# Shaping a minibinder for an HD phosphohydrolase

The target is a metal-dependent phosphohydrolase, an HD subdomain protein from Actinomycetes.

Target sequence: MGELVERARRVAGSRLAELPRRWAHVQGVAAAAVRIRGHFDVTAGDCLVAAAWTHDIGYGPSVRATGFHPLDGARFVRSQGFPELVVSLVAFHSGATIEAQLRGVQGLSEFSEPDRKLLDALTFCDLTTGPDGTLVSAAVRLGEVLQRYGPDDPVHQAIDLSRDDLLAAVKRVQSWQ

Starting binder: LDVAAFFAGGAPLDNKVTMFFDAVWDELPDEPPEEIRRKVREGKALARRAARSPEQRARVVSRLDAFQRKIEAALRQ

Folding the sequences together gives this model.
């Protein structure tokens, strides 16, 4: 395991220790990233796996600040000295831009958008991993989120607006295999 | 899940409420239904007290009422 990836695992495990199901989900996303990293060079693959480990770190009680986990996570990961590609992947994972707009959250402009192929890869890993870390289809995963939140909730509305783009990203990654 | 911790600090209340909802959904399959119900009631009380205007209070109460209904439906399945 590369030094960057091992550090990401330790930092994420420490900050998500109180959230065992979130930690199980993150382990599943990291495992998915390991399975597809061969589509990237060593450096980019390490960043993908490190971002998979850290993408939900903003849920951690000691990381939480604005209450919008992509932003809180990206700021934290930057403060810990992770490469900017890892920071960018955390900031923009799984439709964060549209959700931030709907929630009126400012601050994503602090981060550059990452390489699209890498962001598609992280989106694929996140959306094919269920809340317990098991494999699911992306359509089932998105349907679950839609059921959990009423149609007036910003989380529901973000998925309604992002669904086609997120599923397209998953389909692009599936075509690599 | 420590419900009071979600409502501490300076983050905007609507964002705290969203993170609280996510945490409750994450716990729901592994916790007794009555513990989930108690945590939702506690979160509603805390969010109501944390609101800084009548408009914010009405909004967060409405969100928490809708959430409570979704949780109750899920617990009955």
């Amino acid at each position: 395991m590369g030094e960057l990836v091992e550090r990401a695992r330790r930092v994420a495990g420490s900050r998500l220790a109180e959230l065992p199901r979130r930690w199980a989900h993150v382990q599943g996303v990291a495992a998915a990233a390991v399975r597809i990293r061969g589509h990237f060079d060593v450096t980019a693959g390490d960043c993908l796996v490190a971002a998979a480990w850290t993408h939900d770190i903003g849920y951690g009680p000691s990381v939480r600040a604005t209450g919008f986990h992509p932003l809180d996570g990206a700021r934290f990961v930057r403060s810990q000295g992770f490469p900017e590609l890892v920071v960018s992947l955390v900031a923009f994972h799984s439709g964060a831009t549209i959700e931030a707009q709907l929630r009126g959250v400012q601050g994503l402009s602090e981060f550059s958008e990452p390489d699209r192929k890498l962001l598609d890869a992280l989106t694929f890993c996140d959306l094919t991993t269920g809340p317990d870390g098991t494999l699911v289809s992306a359509a089932v995963r998105l349907g679950e989120v839609l059921q959990r939140y009423g149609p007036d909730d910003p989380v529901h509305q973000a998925i309604d607006l992002s669904r086609d783009d997120l599923l397209a990203a998953v389909k692009r990654v599936q075509s690599w295999q | 899940l420590d419900v009071a911790a979600f409502f501490a600090g300076g983050a905007p209340l609507d964002n705290k409420v969203t993170m609280f909802f996510d945490a409750v959904w994450d716990e729901l399959p592994d916790e007794p239904p009555e513990e989930i119900r108690r945590k939702v009631r506690e979160g509603k009380a805390l969010a109501r007290r944390a609101a800084r205007s009548p408009e914010q209070r009405a909004r967060v109460v409405s969100r928490l009422d809708a959430f409570q209904r979704k949780i109750e439906a899920a617990l009955r399945q």

Every structure and binding change described here comes from a computer model's assessment of the interface, and none has been measured.

## Along the binder's second helix

The binder's M19 rests against the target's Y59, R64 and G67. Is the M19Q variant expected to keep, gain or lose binding? It is likely to lose binding relative to the starting design, which remains the baseline. The model cannot place this variant with confidence. Glutamine is about as long as methionine, so its polar tip is the probable cause.

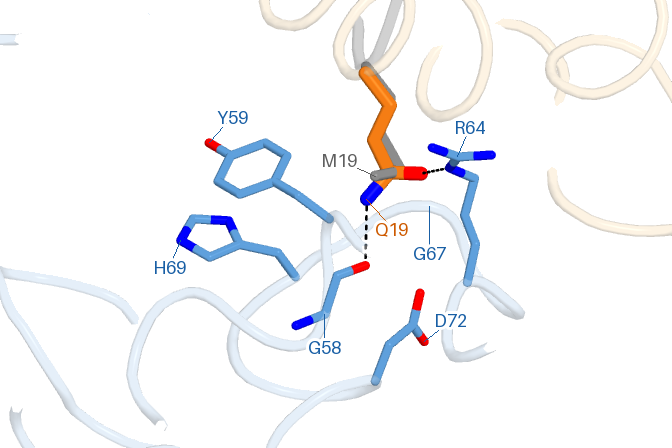
M19Q, with the old side chain in gray, the new one in orange and target residues, including Y59, R64 and G67, in blue. In every panel, a dashed line is a polar contact in that particular model; only those that persist from model to model count as bonds in the text.

The binder's W25 lies against the target's R148 and hydrogen bonds to its backbone. Is W25Q likely to gain or lose affinity? The prediction is a loss, with no reliable bound structure. Glutamine can still donate a hydrogen bond, which suggests that tryptophan's broad ring matters here.

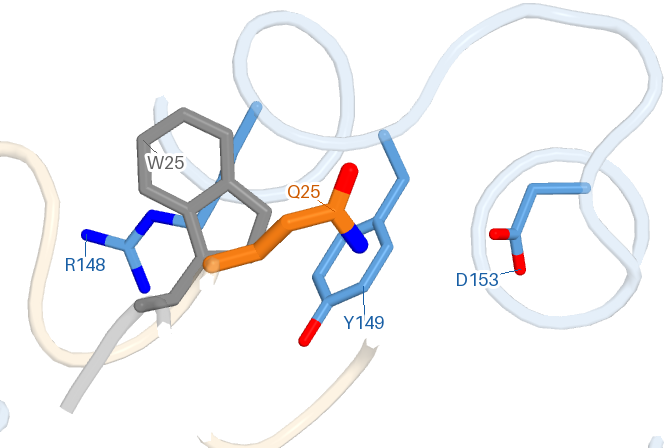
W25Q beside the target's R148, Y149 and D153.

Can M19D replace the methionine touching the target's Y59, R64 and G67 without costing binding? No, predicted binding drops, and the binder's placement becomes uncertain. Both a neutral amide and a short acid fare worse than methionine, so this patch seems to prefer nonpolar packing.

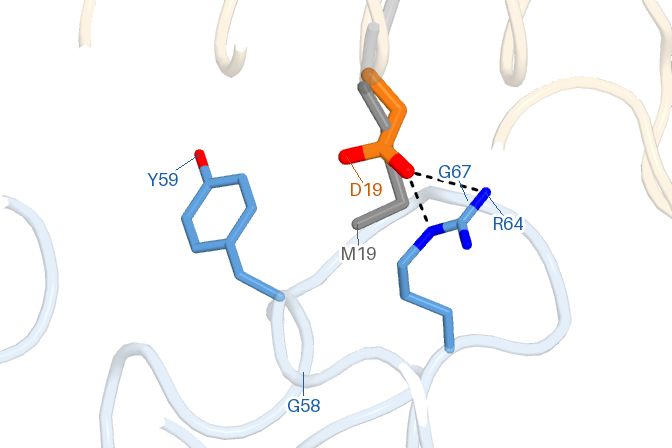
M19D with the target's G58, Y59, R64 and G67.

The binder's N15 hydrogen bonds to the target's R103 and the backbone of T66, and sits against G67. If N15A is introduced, is binding predicted to drop? Yes, and no dependable pose emerges. Alanine's side chain cannot form hydrogen bonds, so the mutation probably releases a tether to this target loop.

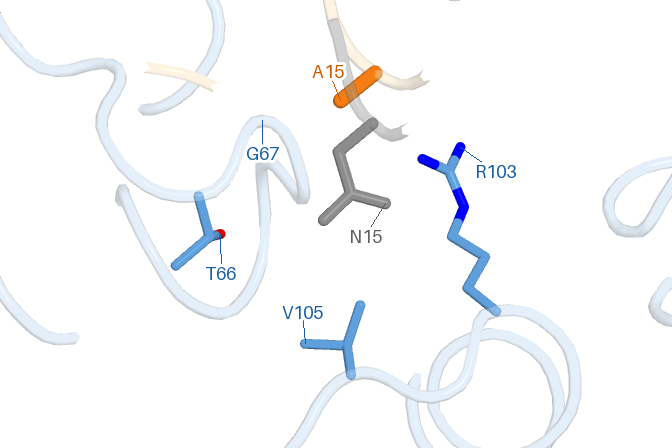
N15A near the target's T66, G67 and R103.

The binder's D26 forms a salt bridge with the target's R22, while its backbone hydrogen bonds to the target's R21. Does D26N reduce affinity? Yes, modelled affinity decreases, and the bound arrangement is unclear. Asparagine has nearly the shape of aspartate but no charge, which points to the salt bridge as the important feature.

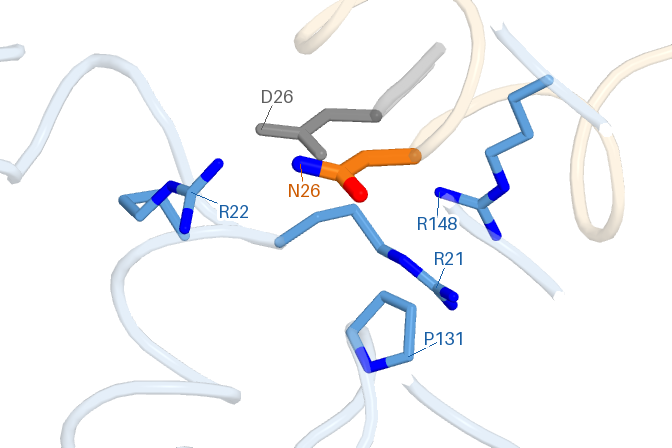
D26N with the target's R21, R22 and R148.

Does D26S, another mutation of the aspartate that meets the target's R21 and R22, strengthen, weaken or preserve binding? It weakens it, by the model's estimate, again without a trustworthy pose. Polarity alone appears to be a poor substitute for negative charge beside these arginines. The starting design is still the baseline.

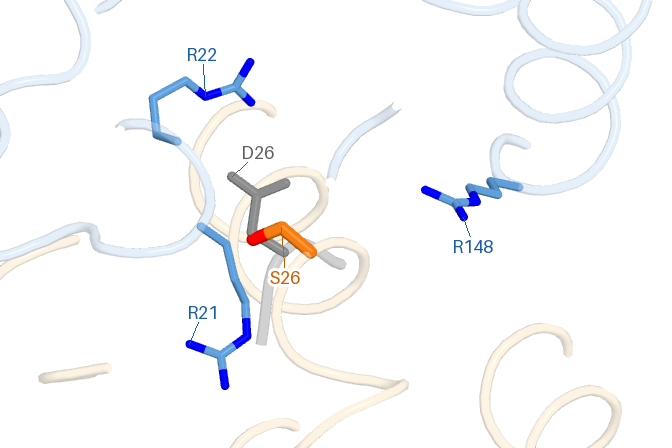
D26S beside the target's R21, R22 and R148.

The binder's F21 leans on the target's Y149. Is F21I expected to keep, gain or lose binding? It is predicted to gain a great deal, and this variant becomes the baseline. I21 contacts both R148 and Y149 on the target. The backbone of the binder's T18 also gains a hydrogen bond to Y149, and the binder's F67 meets R148. The smaller, branched side chain may let the helix settle more snugly than the aromatic ring allows.

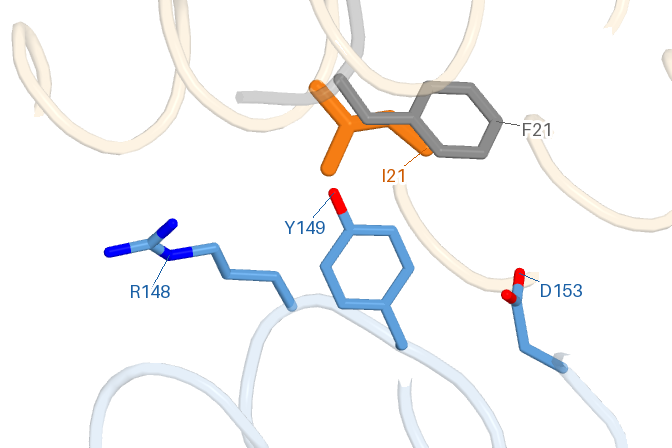
F21I with the target's R148, Y149 and D153.

Farther along the helix, the binder's D30 touches the target's R21 and forms a salt bridge with it. Is D30S likely to gain or lose affinity? Probably neither: predicted affinity holds, and the baseline keeps D30. Serine only grazes R21, so this salt bridge appears more dispensable than the one made by the binder's D26.

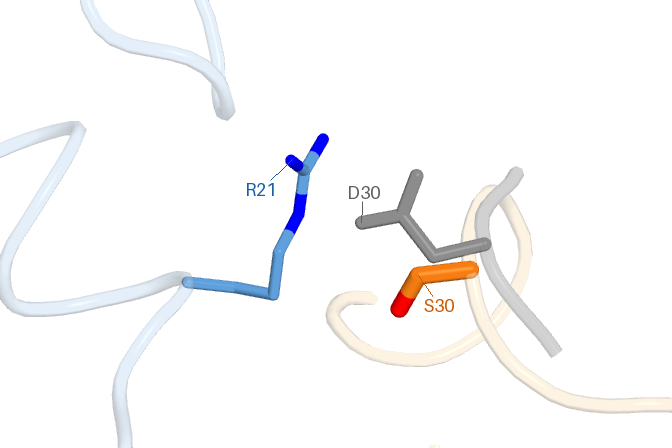
D30S next to the target's R21.

## The fourth helix and the target's Q147

In the current baseline, the binder's K70 rests on the target's Q147. Can K70N be made without losing binding? Yes, binding is predicted to improve, and the mutation joins F21I in the baseline. N70 stays against Q147 and hydrogen bonds to the target's backbone at Q147 and R148. The short amide seems well placed for these bonds, which may outweigh the accompanying loss of packing between the binder's F67 and the target's R148.

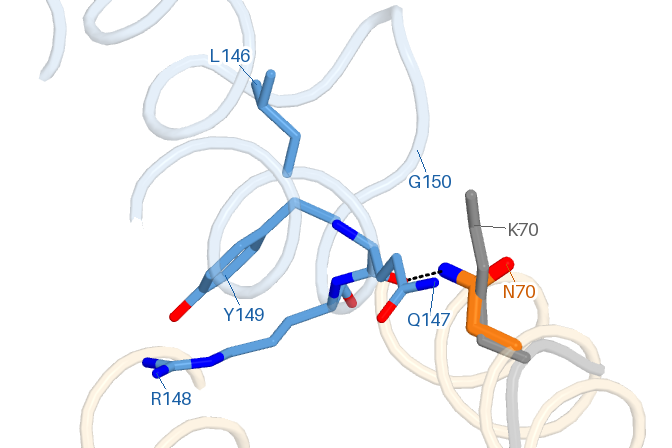
K70N alongside the target's Q147, R148 and Y149.

## Around the target's Y59

The binder's A23, on the second helix, makes no consistent contact with the target. If A23L is introduced, is binding predicted to drop? No, it is predicted to rise, and A23L is carried forward too. Leucine reaches the target's L19 and Y59, probably covering a nonpolar patch that alanine is too short to touch. The model also adds packing of the binder's P12 against the target's T66, and shows the binder's I21 against the target's R148.

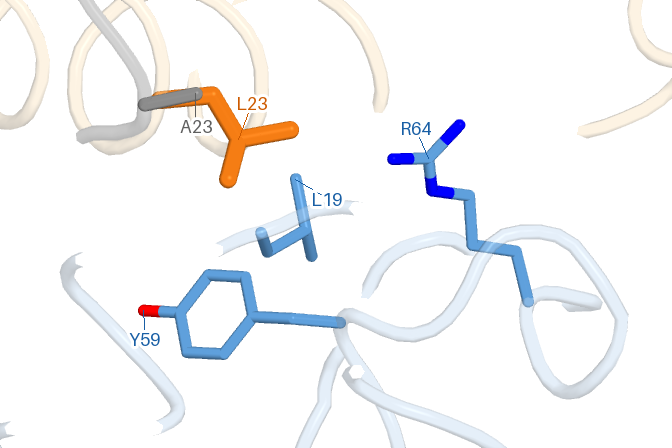
A23L with the target's L19, Y59 and R64.

Next door, the binder's D22 lies against the target's Y59, hydrogen bonds to Y59 and Y149, and forms a salt bridge with R148. Does D22F reduce affinity? Yes, computed affinity falls sharply, and the model finds no convincing way to seat the binder. A phenyl ring cannot replace those polar bonds and may also crowd the site.

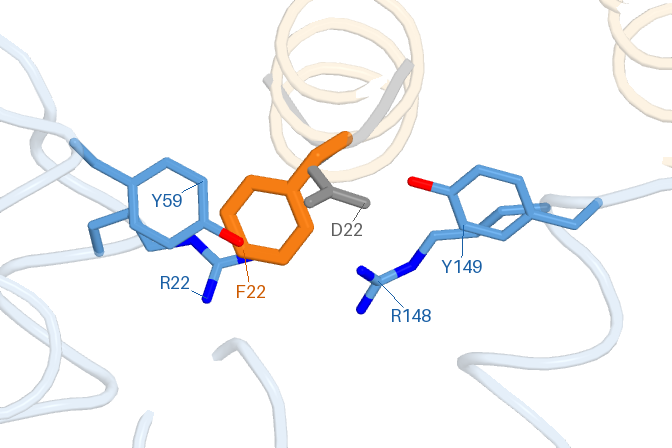
D22F laid onto the baseline's pose, with the target's R22, Y59, R148 and Y149.

## The fourth helix beside the target's R148 and D153

The binder's F67 now only brushes the target's R148. Does F67M strengthen, weaken or preserve binding? It preserves it, by the model's estimate, and the baseline is unchanged. Methionine makes equally faint contact, which may explain the indifference. The binder's N70 loses its hydrogen bond to the R148 backbone at no evident cost.

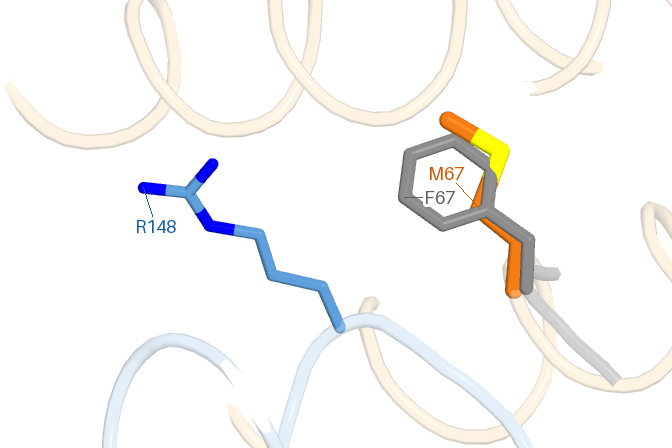
F67M near the target's R148.

The binder's R63 sits against the target's D153 in a salt bridge. Is R63Y expected to keep, gain or lose binding? It is likely to keep it, and R63 stays in the baseline. Tyrosine lies against the target's D153 and P154, while the backbone hydrogen bond from the binder's T18 to the target's Y149 disappears. The new packing may roughly offset the lost polar contacts.

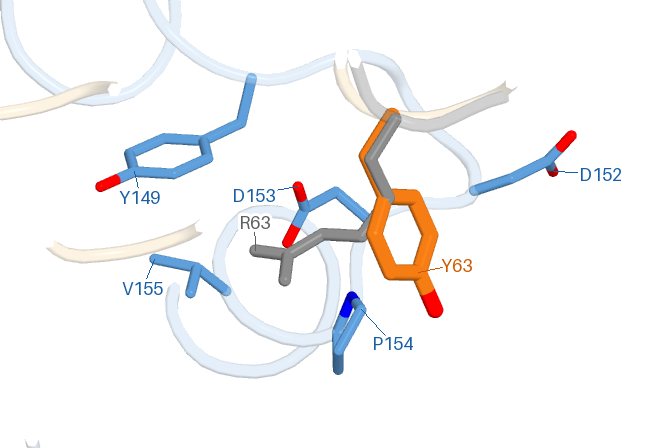
R63Y with the target's Y149, D153 and P154.

## The target's T66 loop

The binder's N15 nestles against the target's T66 and G67, still hydrogen bonding to the T66 backbone and to R103. Is N15P likely to gain or lose affinity? It is predicted to lose heavily, leaving no reliable pose to inspect. Like alanine, proline removes the amide. It also lacks a backbone NH and can distort a helix, which could add to the damage.

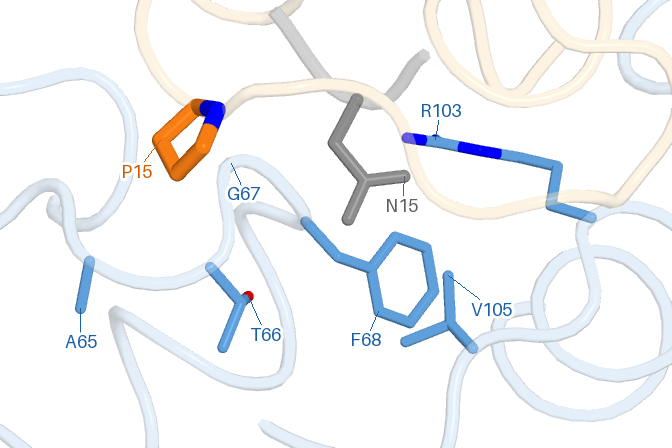
N15P overlaid on the baseline's pose, near the target's T66, G67 and R103.

## Facing the target's R148 and Y59

Can F67W enlarge the binder's phenylalanine, which just skims the target's R148, without costing binding? Yes, predicted binding holds steady, and the baseline retains F67. Tryptophan does pack against R148, but the binder's N70 again loses its hydrogen bond to that residue's backbone. With phenylalanine, methionine and tryptophan faring alike, this position seems tolerant of large nonpolar side chains.

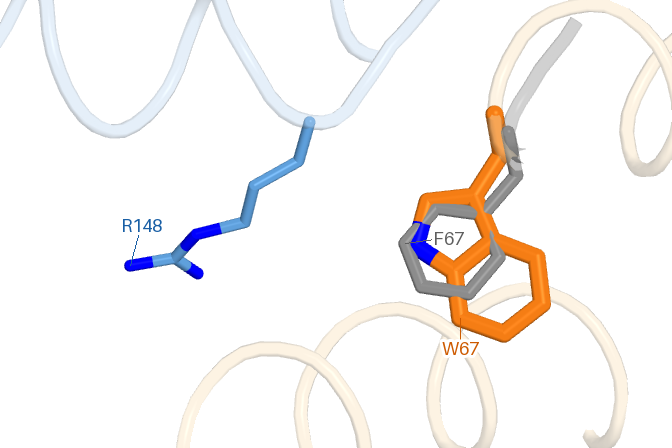
F67W beside the target's R148.

The binder's L23 contacts the target's L19 and Y59. If L23D is introduced, is binding predicted to drop? Yes, so leucine stays. Aspartate finds no lasting partner, and the binder's I21 and D22 lose their packing against the target's R148 and Y59, respectively. New contacts from the binder's L1 to the target's L19 and P61 do not make up the difference. A short, charged side chain is probably a poor match for this greasy patch.

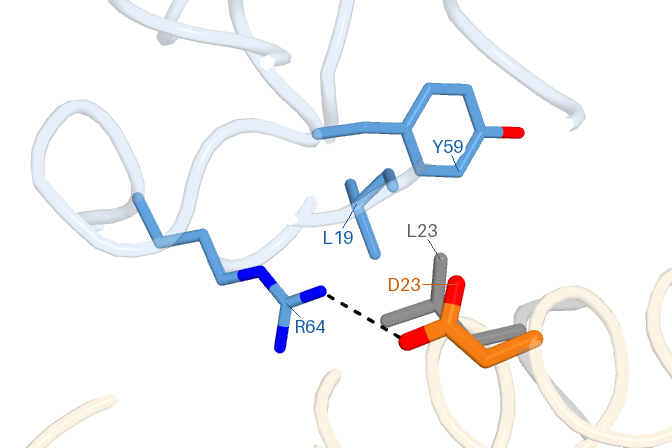
L23D with the target's L19, Y59 and R64.

The binder's D22 links the target's Y59, Y149 and R148 through hydrogen bonds and a salt bridge. Does D22I reduce affinity? Yes, modelled affinity decreases steeply, and the binder can no longer be placed with confidence. Isoleucine is smaller than phenylalanine, yet both fare badly, so losing the carboxylate is a likelier explanation than bulk alone.

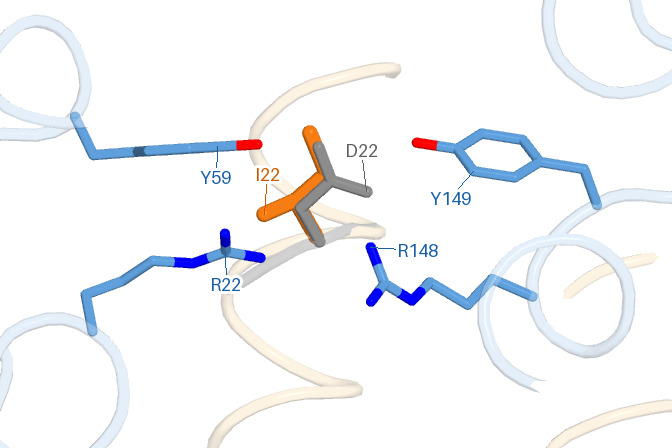
D22I superimposed on the baseline's pose, with the target's R22, Y59, R148 and Y149.

## The interface as a whole

The best design combines F21I/A23L/K70N. It is predicted to bind far better than the starting design, and its interface is modelled with confidence.

Final binder: LDVAAFFAGGAPLDNKVTMFIDLVWDELPDEPPEEIRRKVREGKALARRAARSPEQRARVVSRLDAFQRNIEAALRQ

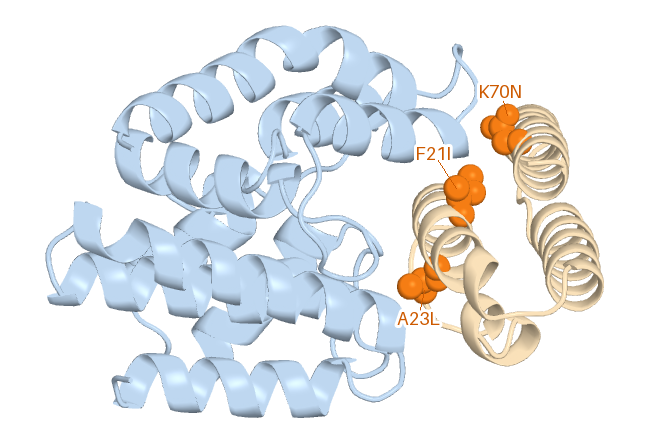
The final complex, with the target in pale blue, the binder in pale orange and the side chains of F21I/A23L/K70N as orange spheres.

The predictions favor a binder whose second helix carries most of the interface, with polar and nonpolar side chains interleaved. Among the polar positions, they favor asparagine at 15 for the target's T66 backbone and R103, aspartate at 22 for its Y59, R148 and Y149, and a negative charge at 26 for its R22.

For packing, they favor methionine at 19 and leucine at 23 around the target's Y59, a compact isoleucine at 21 against its R148 and Y149, and tryptophan at 25, which in the final model covers the target's Q147 and R148 and hydrogen bonds to E144. On the fourth helix, they prefer asparagine to lysine at 70, where it meets the target's backbone.

Binder positions 30, 63 and 67 tolerate the mutations tried, so a visible contact is not always a necessary one. The changes to avoid, according to the predictions, are polar replacements at 19 or 25, an acid at 23, alanine or proline at 15, and removal of the charge at 22 or 26.